# Nanobody design against the Actinomycetaceae manganese transport regulator

Target sequence: MGLSASHEDYLRAIWKLGEWQEKPVTPGDLTRTLGLSPSTVSEGVQRLVSMGLVRHARYGNISLTEAGRDEAARMVRIHRLIETGLMTIFGYSWDEVHDEAEHLEHAVSATFVERLDAALGHPRHDPHGDPIPRPDGSLPEDENAVSLGSLGPGEAGVVHRVDDADSAVLKELAGIGLVPGARVSVADVKRGLGLMRVSTPQTSADISLSVADAVSVTH

Starting nanobody, numbered sequentially: EVQLVESGGGVVQPGRSLRLSCAASGFTFQISVMHWVRQAPGKGLEWIGWIFNYDQTVYNPSLKSLVTISRDDSTNTLYLQMNSLRAEDTAIYYCARGGGGLLLGLIDYWGKGTLVTVSS

Structure prediction before any mutation:
């Protein structure tokens, strides 16, 4: 409780990086994600270590402690509820909600969050398909999902969630219909060129394999 | 071009059930807030509820026990299931796309509606 906005940003960033990348989280990842200098990130991580929220391994890896995970879950819940409310109540577009939620998440009270949750009908997922942690920090059960980039020609799935880190990527995905709930099929994969041809209800398009890896699907 | 086409209306006897459909095209249905709204003859608009993605719905409290809203994102189709229909459920039923789910003034596109007449 009582964490500064800076500390809350670190914890949420560590959680989010761990959701999407297979490799361990490093201080460099945080420098890029948070837009802070390496020395500022080093000091911030050390403070979180001294508070018992983060472990910083000898070779640079960063992980959340149990207490750190609880605090990160609280911030992630607030962020994802605000994104959902911005879109469903206030008409923000799919690619706009992340930045606005970043501005709002540190200012809201627990009362606001609980009333927002109730007004939204207790959503289990946000507009990008990300699970919304419950008040106790637990996650809704997730489906077995794989990267769209791992599918081969002739394979199909339903979009489960998308990485919301880059608003330009989100705009591209929405424009071709690669959004949660949509059916997608793979027509062709040219791995040597880093491209995949996909079909959605909206269109057929070539996407980079890096964009495909920002999309998870279920069978 | 955005299109919302309701179907499934008609004359139905009291006590029966009816499911309305709305075929959506011209926009990314899967990330859109969708509404059902009705207008009985000579009355104002009555909001029924909205749905955002397949696991989130909010209903008008006075209709909550009578209706179920669902969607099929693979076919871009919105549904309204109505049970135990009564004469007062006679109305034009509209499918609508919303930008701010709780506020009718933020609806940016309306279907033409489908008429449901509940009469013996």
């Amino acid at each position: 409780m009582g964490l500064s906005a800076s500390h809350e940003d670190y914890l949420r960033a560590i959680w989010k990086l761990g959701e999407w990348q297979e490799k361990p989280v490093t201080p460099g990842d945080l420098t890029r994600t948070l837009g802070l200098s390496p020395s500022t990130v080093s000091e911030g991580v050390q403070r979180l270590v001294s508070m018992g929220l983060v472990r910083h391994a000898r070779y640079g890896n960063i992980s959340l402690t149990e207490a750190g995970r609880d605090e990160a879950a609280r911030m992630v819940r607030i962020h994802r509820l605000i994104e959902t409310g911005l879109m469903t109540i206030f008409g923000y577009s799919w690619d706009e909600v992340h930045d606005e939620a970043e501005h709002l998440e540190h200012a809201v009270s627990a009362t606001f969050v609980e009333r927002l949750d109730a007004a939204l009908g207790h959503p289990r997922h946000d507009p990008h398909g990300d699970p919304i942690p419950r008040p106790d920090g637990s996650l809704p059960e997730d489906e077995n999902a794989v990267s769209l980039g791992s599918l081969g020609p002739g394979e199909a799935g339903v979009v489960h969630r998308v990485d919301d880190a880059d608003s330009a990527v989100l705009k591209e995905l929405a424009g071709i219909g690669l959004v949660p709930g949509a059916r997608v099929s793979v027509a062709d994969v040219k791995r040597g060129l880093g491209l995949m041809r996909v079909s959605t209800p909206q269109t057929s398009a070539d996407i980079s394999l890096s964009v495909a890896d920002a999309v998870s699907v279920t069978h | 071009e955005v299109q919302l086409v309701e179907s499934g209306g008609g004359v139905v006897q009291p006590g029966r059930s009816l499911r309305l459909s709305c075929a959506a095209s011209g926009f990314t249905f899967q990330i859109s807030v969708m509404h059902w709204v009705r207008q009985a003859p000579g009355k104002g608009l009555e909001w029924i509820g909205w749905i955002f993605n397949y696991d989130q719905t909010v209903y008008n409290p006075s209709l909550k026990s009578l209706v179920t809203i669902s969607r099929d994102d693979s076919t871009n189709t919105l549904y309204l299931q109505m049970n135990s229909l009564r004469a007062e459920d006679t109305a034009i039923y509209y499918c609508a796309r919303g930008g701010g789910g709780l506020l009718l003034g933020l609806i940016d596109y309306w279907g033409k509606g489908t008429l449901v007449t509940v009469s013996s």

All structures and binding effects described here are computed predictions rather than measurements.

## 1. I31V and D55W

Together, I31V in CDR1 and D55W in CDR2 are predicted to weaken binding. Originally, I31 rests against target M87, W94 and V179, while D55 grazes target R124 and H125. The mutant cannot be placed reliably, so contacts cannot explain the result. The starting design remains the running best.

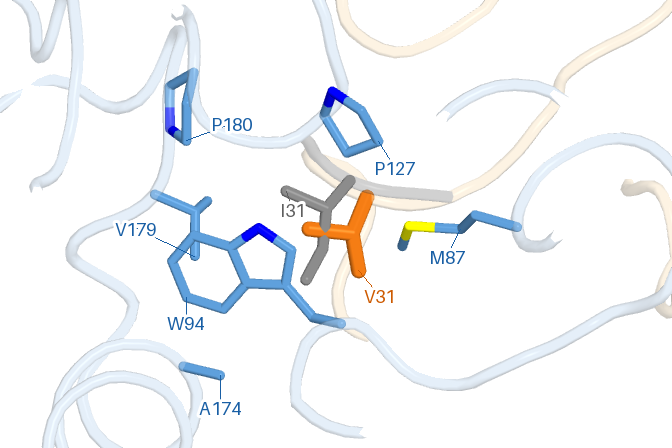
I31V near target M87, W94 and V179, with the old side chain gray, the new one orange and target residues blue. In every panel, a dashed line is a polar contact in that particular model; only those that persist from model to model count as bonds in the text.

## 2. T28I and Q56N

Pairing T28I in CDR1 with Q56N in CDR2 is predicted to boost binding greatly. Binder position 28 trades a hydrogen bond to the target's A174 backbone for nonpolar contact with that residue, and still touches target V179. The shorter N56 still reaches target P123. Either swap could supply the gain, and both enter the running best.

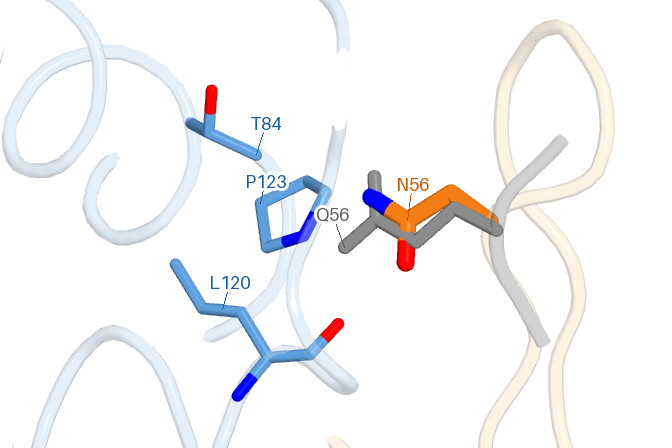
Q56N beside target T84, L120 and P123.

## 3. F52Y and V58N

The CDR2 swaps F52Y and V58N are expected to hurt. Y52 loses contact with target T88 but hydrogen-bonds to the target backbone at P127, as N58 does at A119. The new bonds may not repay the cost of stripping water from these polar groups.

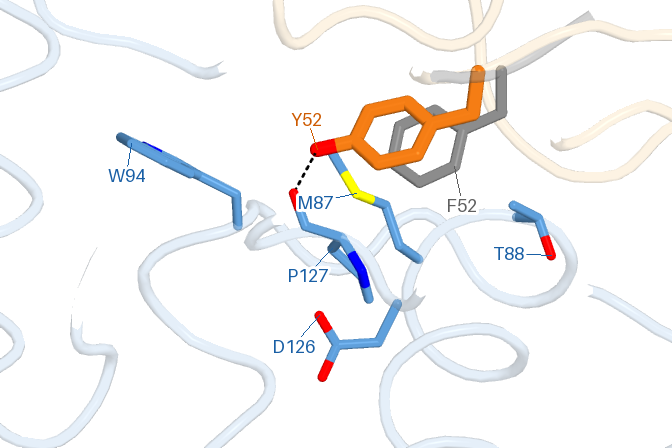
F52Y among target M87, T88 and P127.

## 4. F52Y

Alone, F52Y is predicted to diminish binding. The ring still meets target M87, T88 and P127, but binder N53 and Y54 lose hydrogen bonds to the target backbone, while binder D55 gains a salt bridge with target R124. The added hydroxyl may disturb how CDR2 sits.

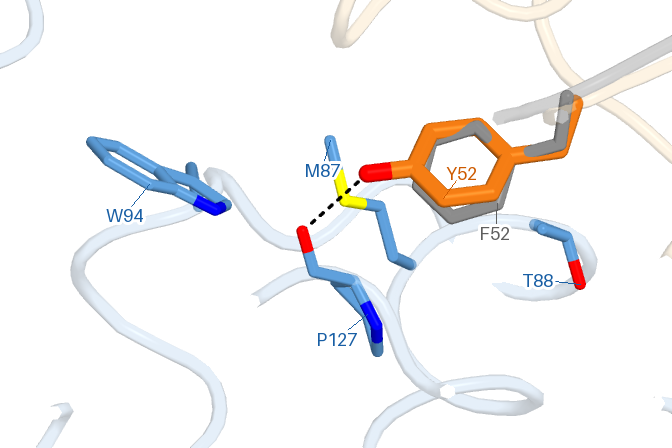
F52Y with target M87, T88, W94 and P127.

## 5. I28T and V58N

Combining I28T with V58N is predicted to destabilize the complex. T28 loses contact with target A174, and N58 exchanges packing against target L120 for a hydrogen bond to the target's A119 backbone. Reduced nonpolar contact at either site is a plausible cause.

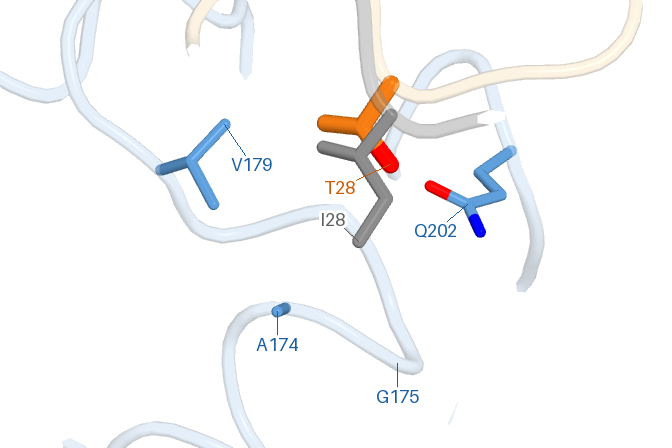
I28T near target A174 and V179.

## 6. N53I

The CDR2 swap N53I is predicted to strengthen binding substantially. Asparagine hydrogen-bonds to the target's D126 backbone, whereas isoleucine lies against target P127. Its binder neighbors F52 and Y54 gain packing with target T84 and H160, respectively. The proline ring seems to suit a nonpolar partner, and N53I joins the running best.

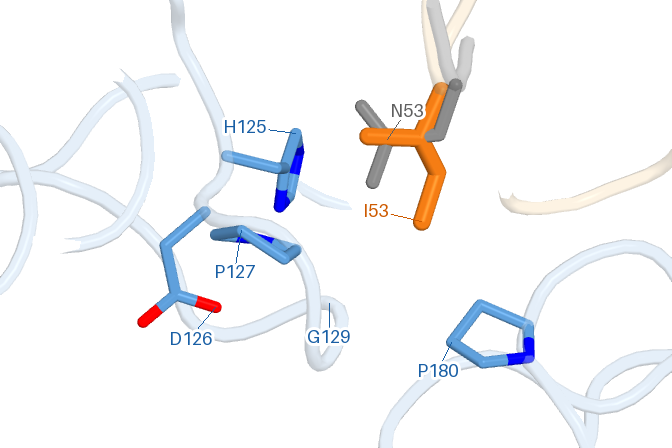
N53I beside target D126, P127 and P180.

## 7. I53Q and N56Q

A mutant carrying I53Q and N56Q is predicted to be very harmful to binding. Q53 adds a hydrogen bond to the target's P127 backbone, and Q56 keeps the asparagine's contacts. However, binder F52 loses target T84, and binder Y54 loses a hydrogen bond to target H160, suggesting a poorer fit nearby.

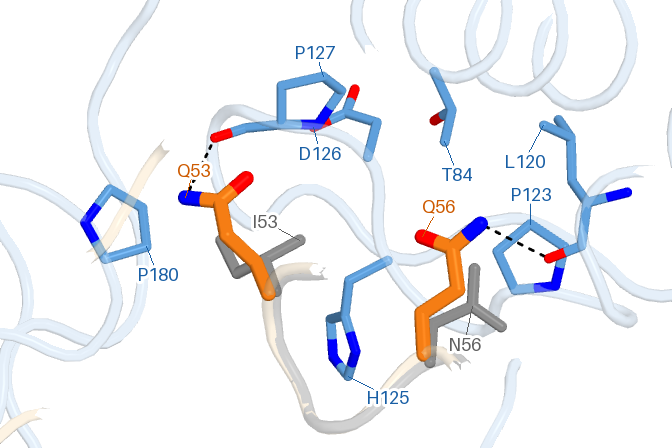
I53Q and N56Q with target L120, P123 and P127.

## 8. Q30L and I53N

Q30L in CDR1, together with I53N, is expected to hurt badly. L30 shifts from target G181 to V179, while N53 gives up target P127 for its earlier backbone hydrogen bond. Undoing N53I probably explains much of the loss, leaving the role of Q30L uncertain.

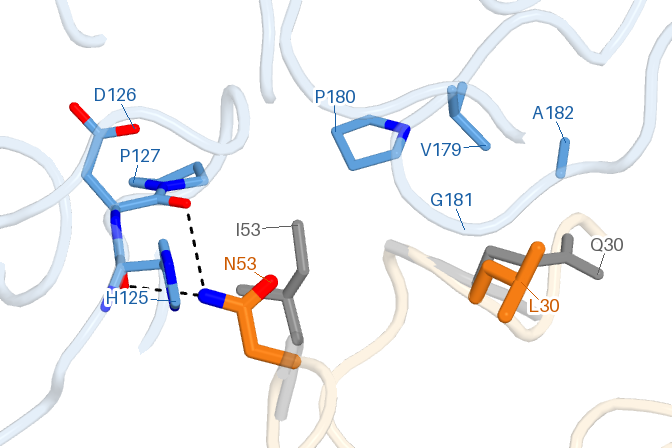
Q30L and I53N near target D126, P127, V179 and G181.

## 9. F52L and N56Q

F52L plus N56Q is predicted to weaken binding sharply. Phenylalanine spans target T84, M87, T88 and P127, but leucine retains only T88. Q56 moves its hydrogen bonding from the target's L120 backbone to that of R124 and H125. Lost ring packing is a likely contributor.

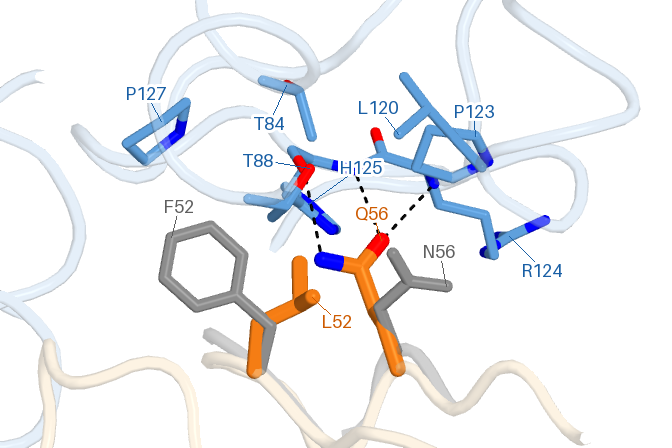
F52L and N56Q among target T88, L120, H125 and P127.

## 10. L103I

In CDR3, L103I is predicted to be helpful. Leucine only brushes target I89, and isoleucine makes no lasting target contact, but neighboring binder L104 now settles against I89. The benefit may be indirect, with branching nearer the backbone adjusting the loop's shape. The running best takes on L103I.

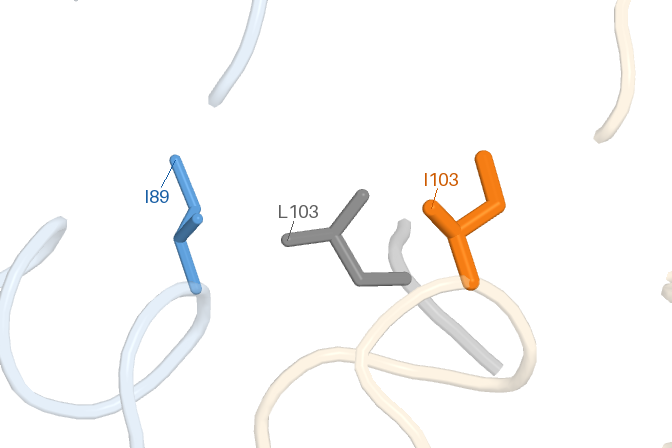
L103I near target I89.

## 11. W50I

The CDR2 swap W50I is predicted to destabilize the complex severely. Tryptophan touches target T88 and L120, a span that the smaller isoleucine probably cannot cover. This reading is tentative, since the mutant has no dependable modelled position.

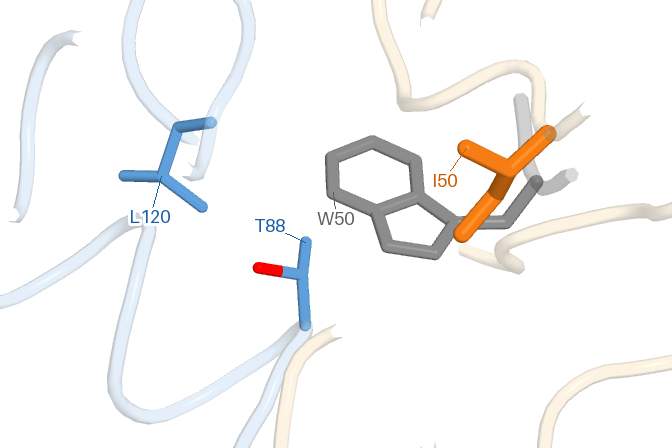
W50I beside target T88 and L120.

## 12. I53Q

By itself, I53Q is predicted to diminish binding greatly. Glutamine keeps target P127 and hydrogen-bonds to its backbone, but loses the isoleucine's contact with target P180. Binder F52 and Y54 also shed contacts with target T84 and H160. As with asparagine, an amide appears a poor substitute for hydrophobic bulk here.

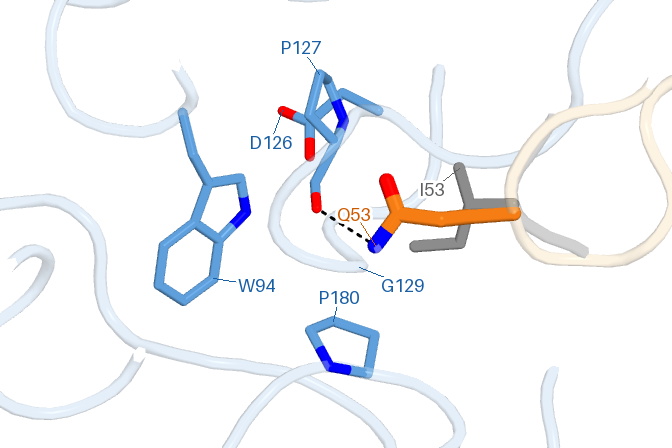
I53Q with target P127 and P180.

## 13. N56V

N56V is expected to hurt considerably. Valine touches target G121 and P123, but its side chain cannot reproduce the hydrogen bond to the target's L120 backbone. Packing also thins elsewhere, including between binder Y54 and target H160. This position seems to need a polar anchor.

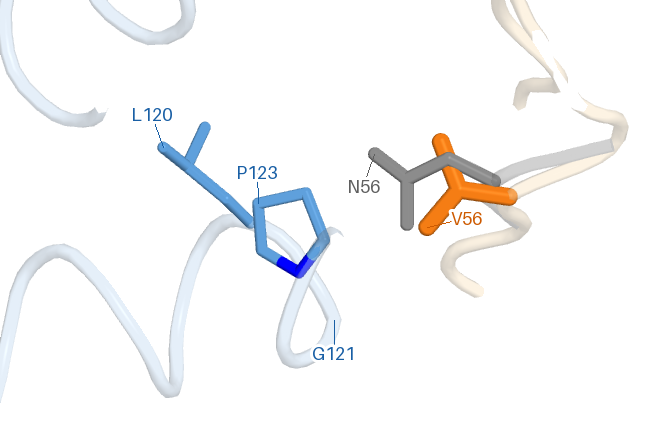
N56V beside target L120, G121 and P123.

## 14. V33E and Y54N

V33E in CDR1 and Y54N in CDR2 are jointly predicted to be very harmful. In the running best, V33 touches target T88, while Y54 lies against target H125 and H160 and hydrogen-bonds to the latter. Burying a charge or removing the ring could be costly, but the mutant's placement is too uncertain to tell.

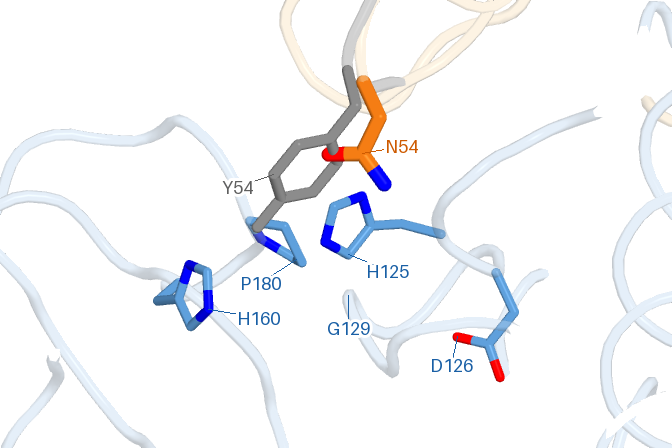
Y54N near target H125 and H160, with the mutant overlaid on the earlier design's pose.

## 15. Y54M and G100L

Y54M with the CDR3 swap G100L is predicted to weaken binding markedly. Methionine keeps target H125 but loses all contact with H160. L100 adds packing against target I89 and F90, while binder L104 and L106 lose those same partners and CDR3's backbone hydrogen bonds rearrange. Either swap may be responsible.

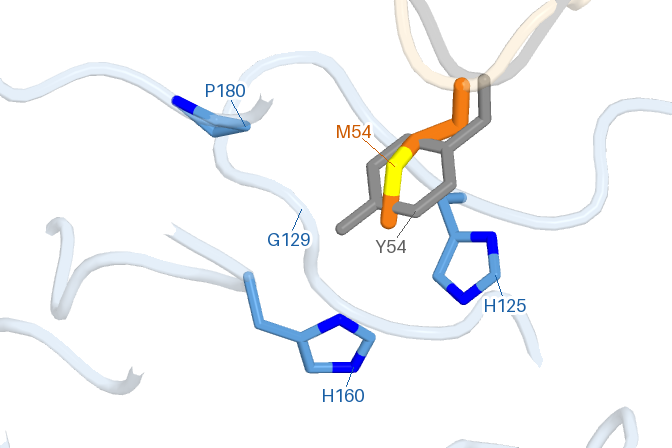
Y54M beside target H125 and H160.

## 16. F52L and Y54H

The pair F52L and Y54H is predicted to destabilize the complex greatly. L52 lets go of target T84 and P127, and H54 touches target H125 but no longer H160. Both smaller side chains apparently lack the reach of the originals.

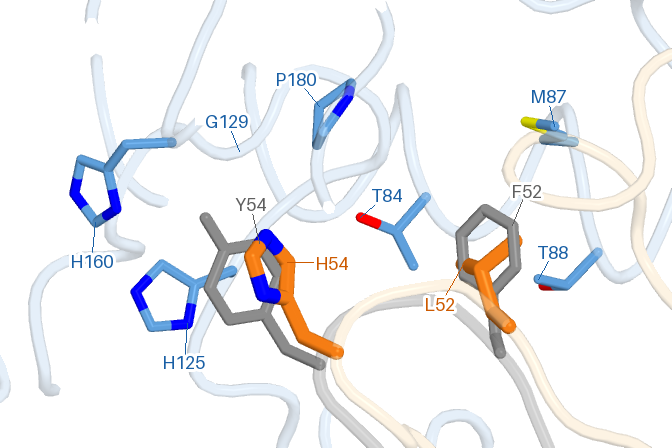
F52L and Y54H among target T84, M87, T88, H125 and H160.

## 17. F52L

On its own, F52L is expected to hurt severely. Leucine only skims target T84, M87, T88 and P127, and binder N56 switches its hydrogen bond from target L120 to H125. Every mutant with L52 fares poorly, suggesting that this patch needs a broad aromatic face.

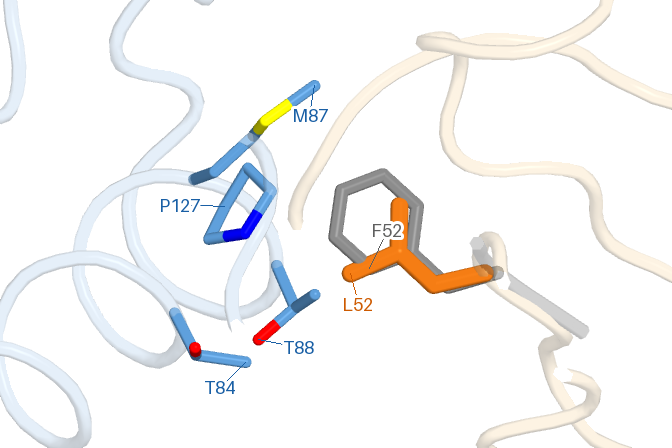
F52L with target T84, M87, T88 and P127.

## 18. Q30W and Y54N

Q30W combined with Y54N is predicted to diminish binding steeply. Beforehand, Q30 touches target G181, and Y54 engages target H125 and H160. No trustworthy arrangement emerges for the mutant, so the cause stays unresolved.

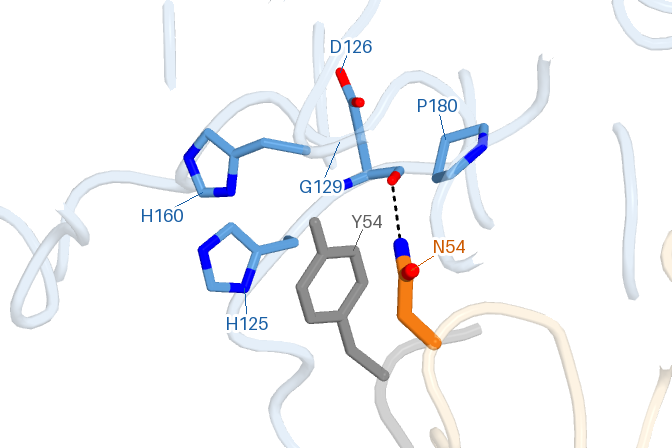
Y54N near target H125, G129 and H160.

## The overall best and what the target favors

The overall best carries T28I, N53I, Q56N and L103I. Its interface is confidently modelled, and it is predicted to bind far more strongly than the starting design.

Final sequence: EVQLVESGGGVVQPGRSLRLSCAASGFIFQISVMHWVRQAPGKGLEWIGWIFIYDNTVYNPSLKSLVTISRDDSTNTLYLQMNSLRAEDTAIYYCARGGGGLILGLIDYWGKGTLVTVSS

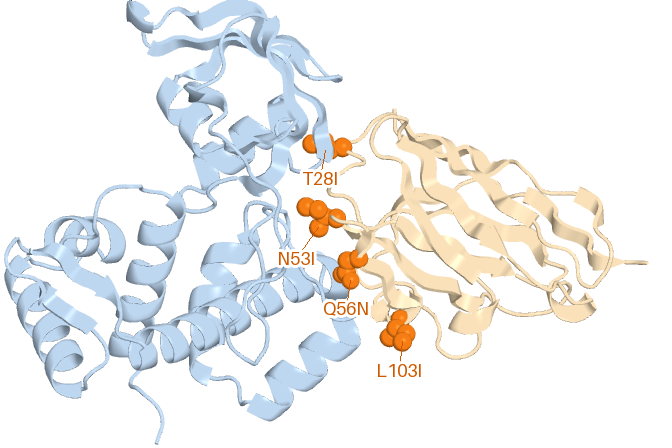
The final complex, with the target pale blue, the binder pale orange and side chains that differ from the start as orange spheres.

The predictions favor a largely hydrophobic interface centered on CDR2. Single swaps support tryptophan at binder position 50 against target T88 and L120, phenylalanine at 52 across target T84, M87, T88 and P127, and isoleucine at 53 against target P127 and P180. Position 56 favors asparagine, which hydrogen-bonds to the target's L120 backbone. Binder Y54, facing target H125 and H160, and binder I28, facing target A174 and V179, also look worth keeping, though neither is changed alone.

In CDR3, the favored design has G100 hydrogen-bonding to the target backbone, L104 and L106 covering target I89 and F90, and I103 apparently helping indirectly. The predictions argue against shrinking the CDR2 aromatics, adding a hydroxyl at 52, or placing an amide at 53 or valine at 56. A new hydrogen bond is generally not expected to make up for lost packing on this surface.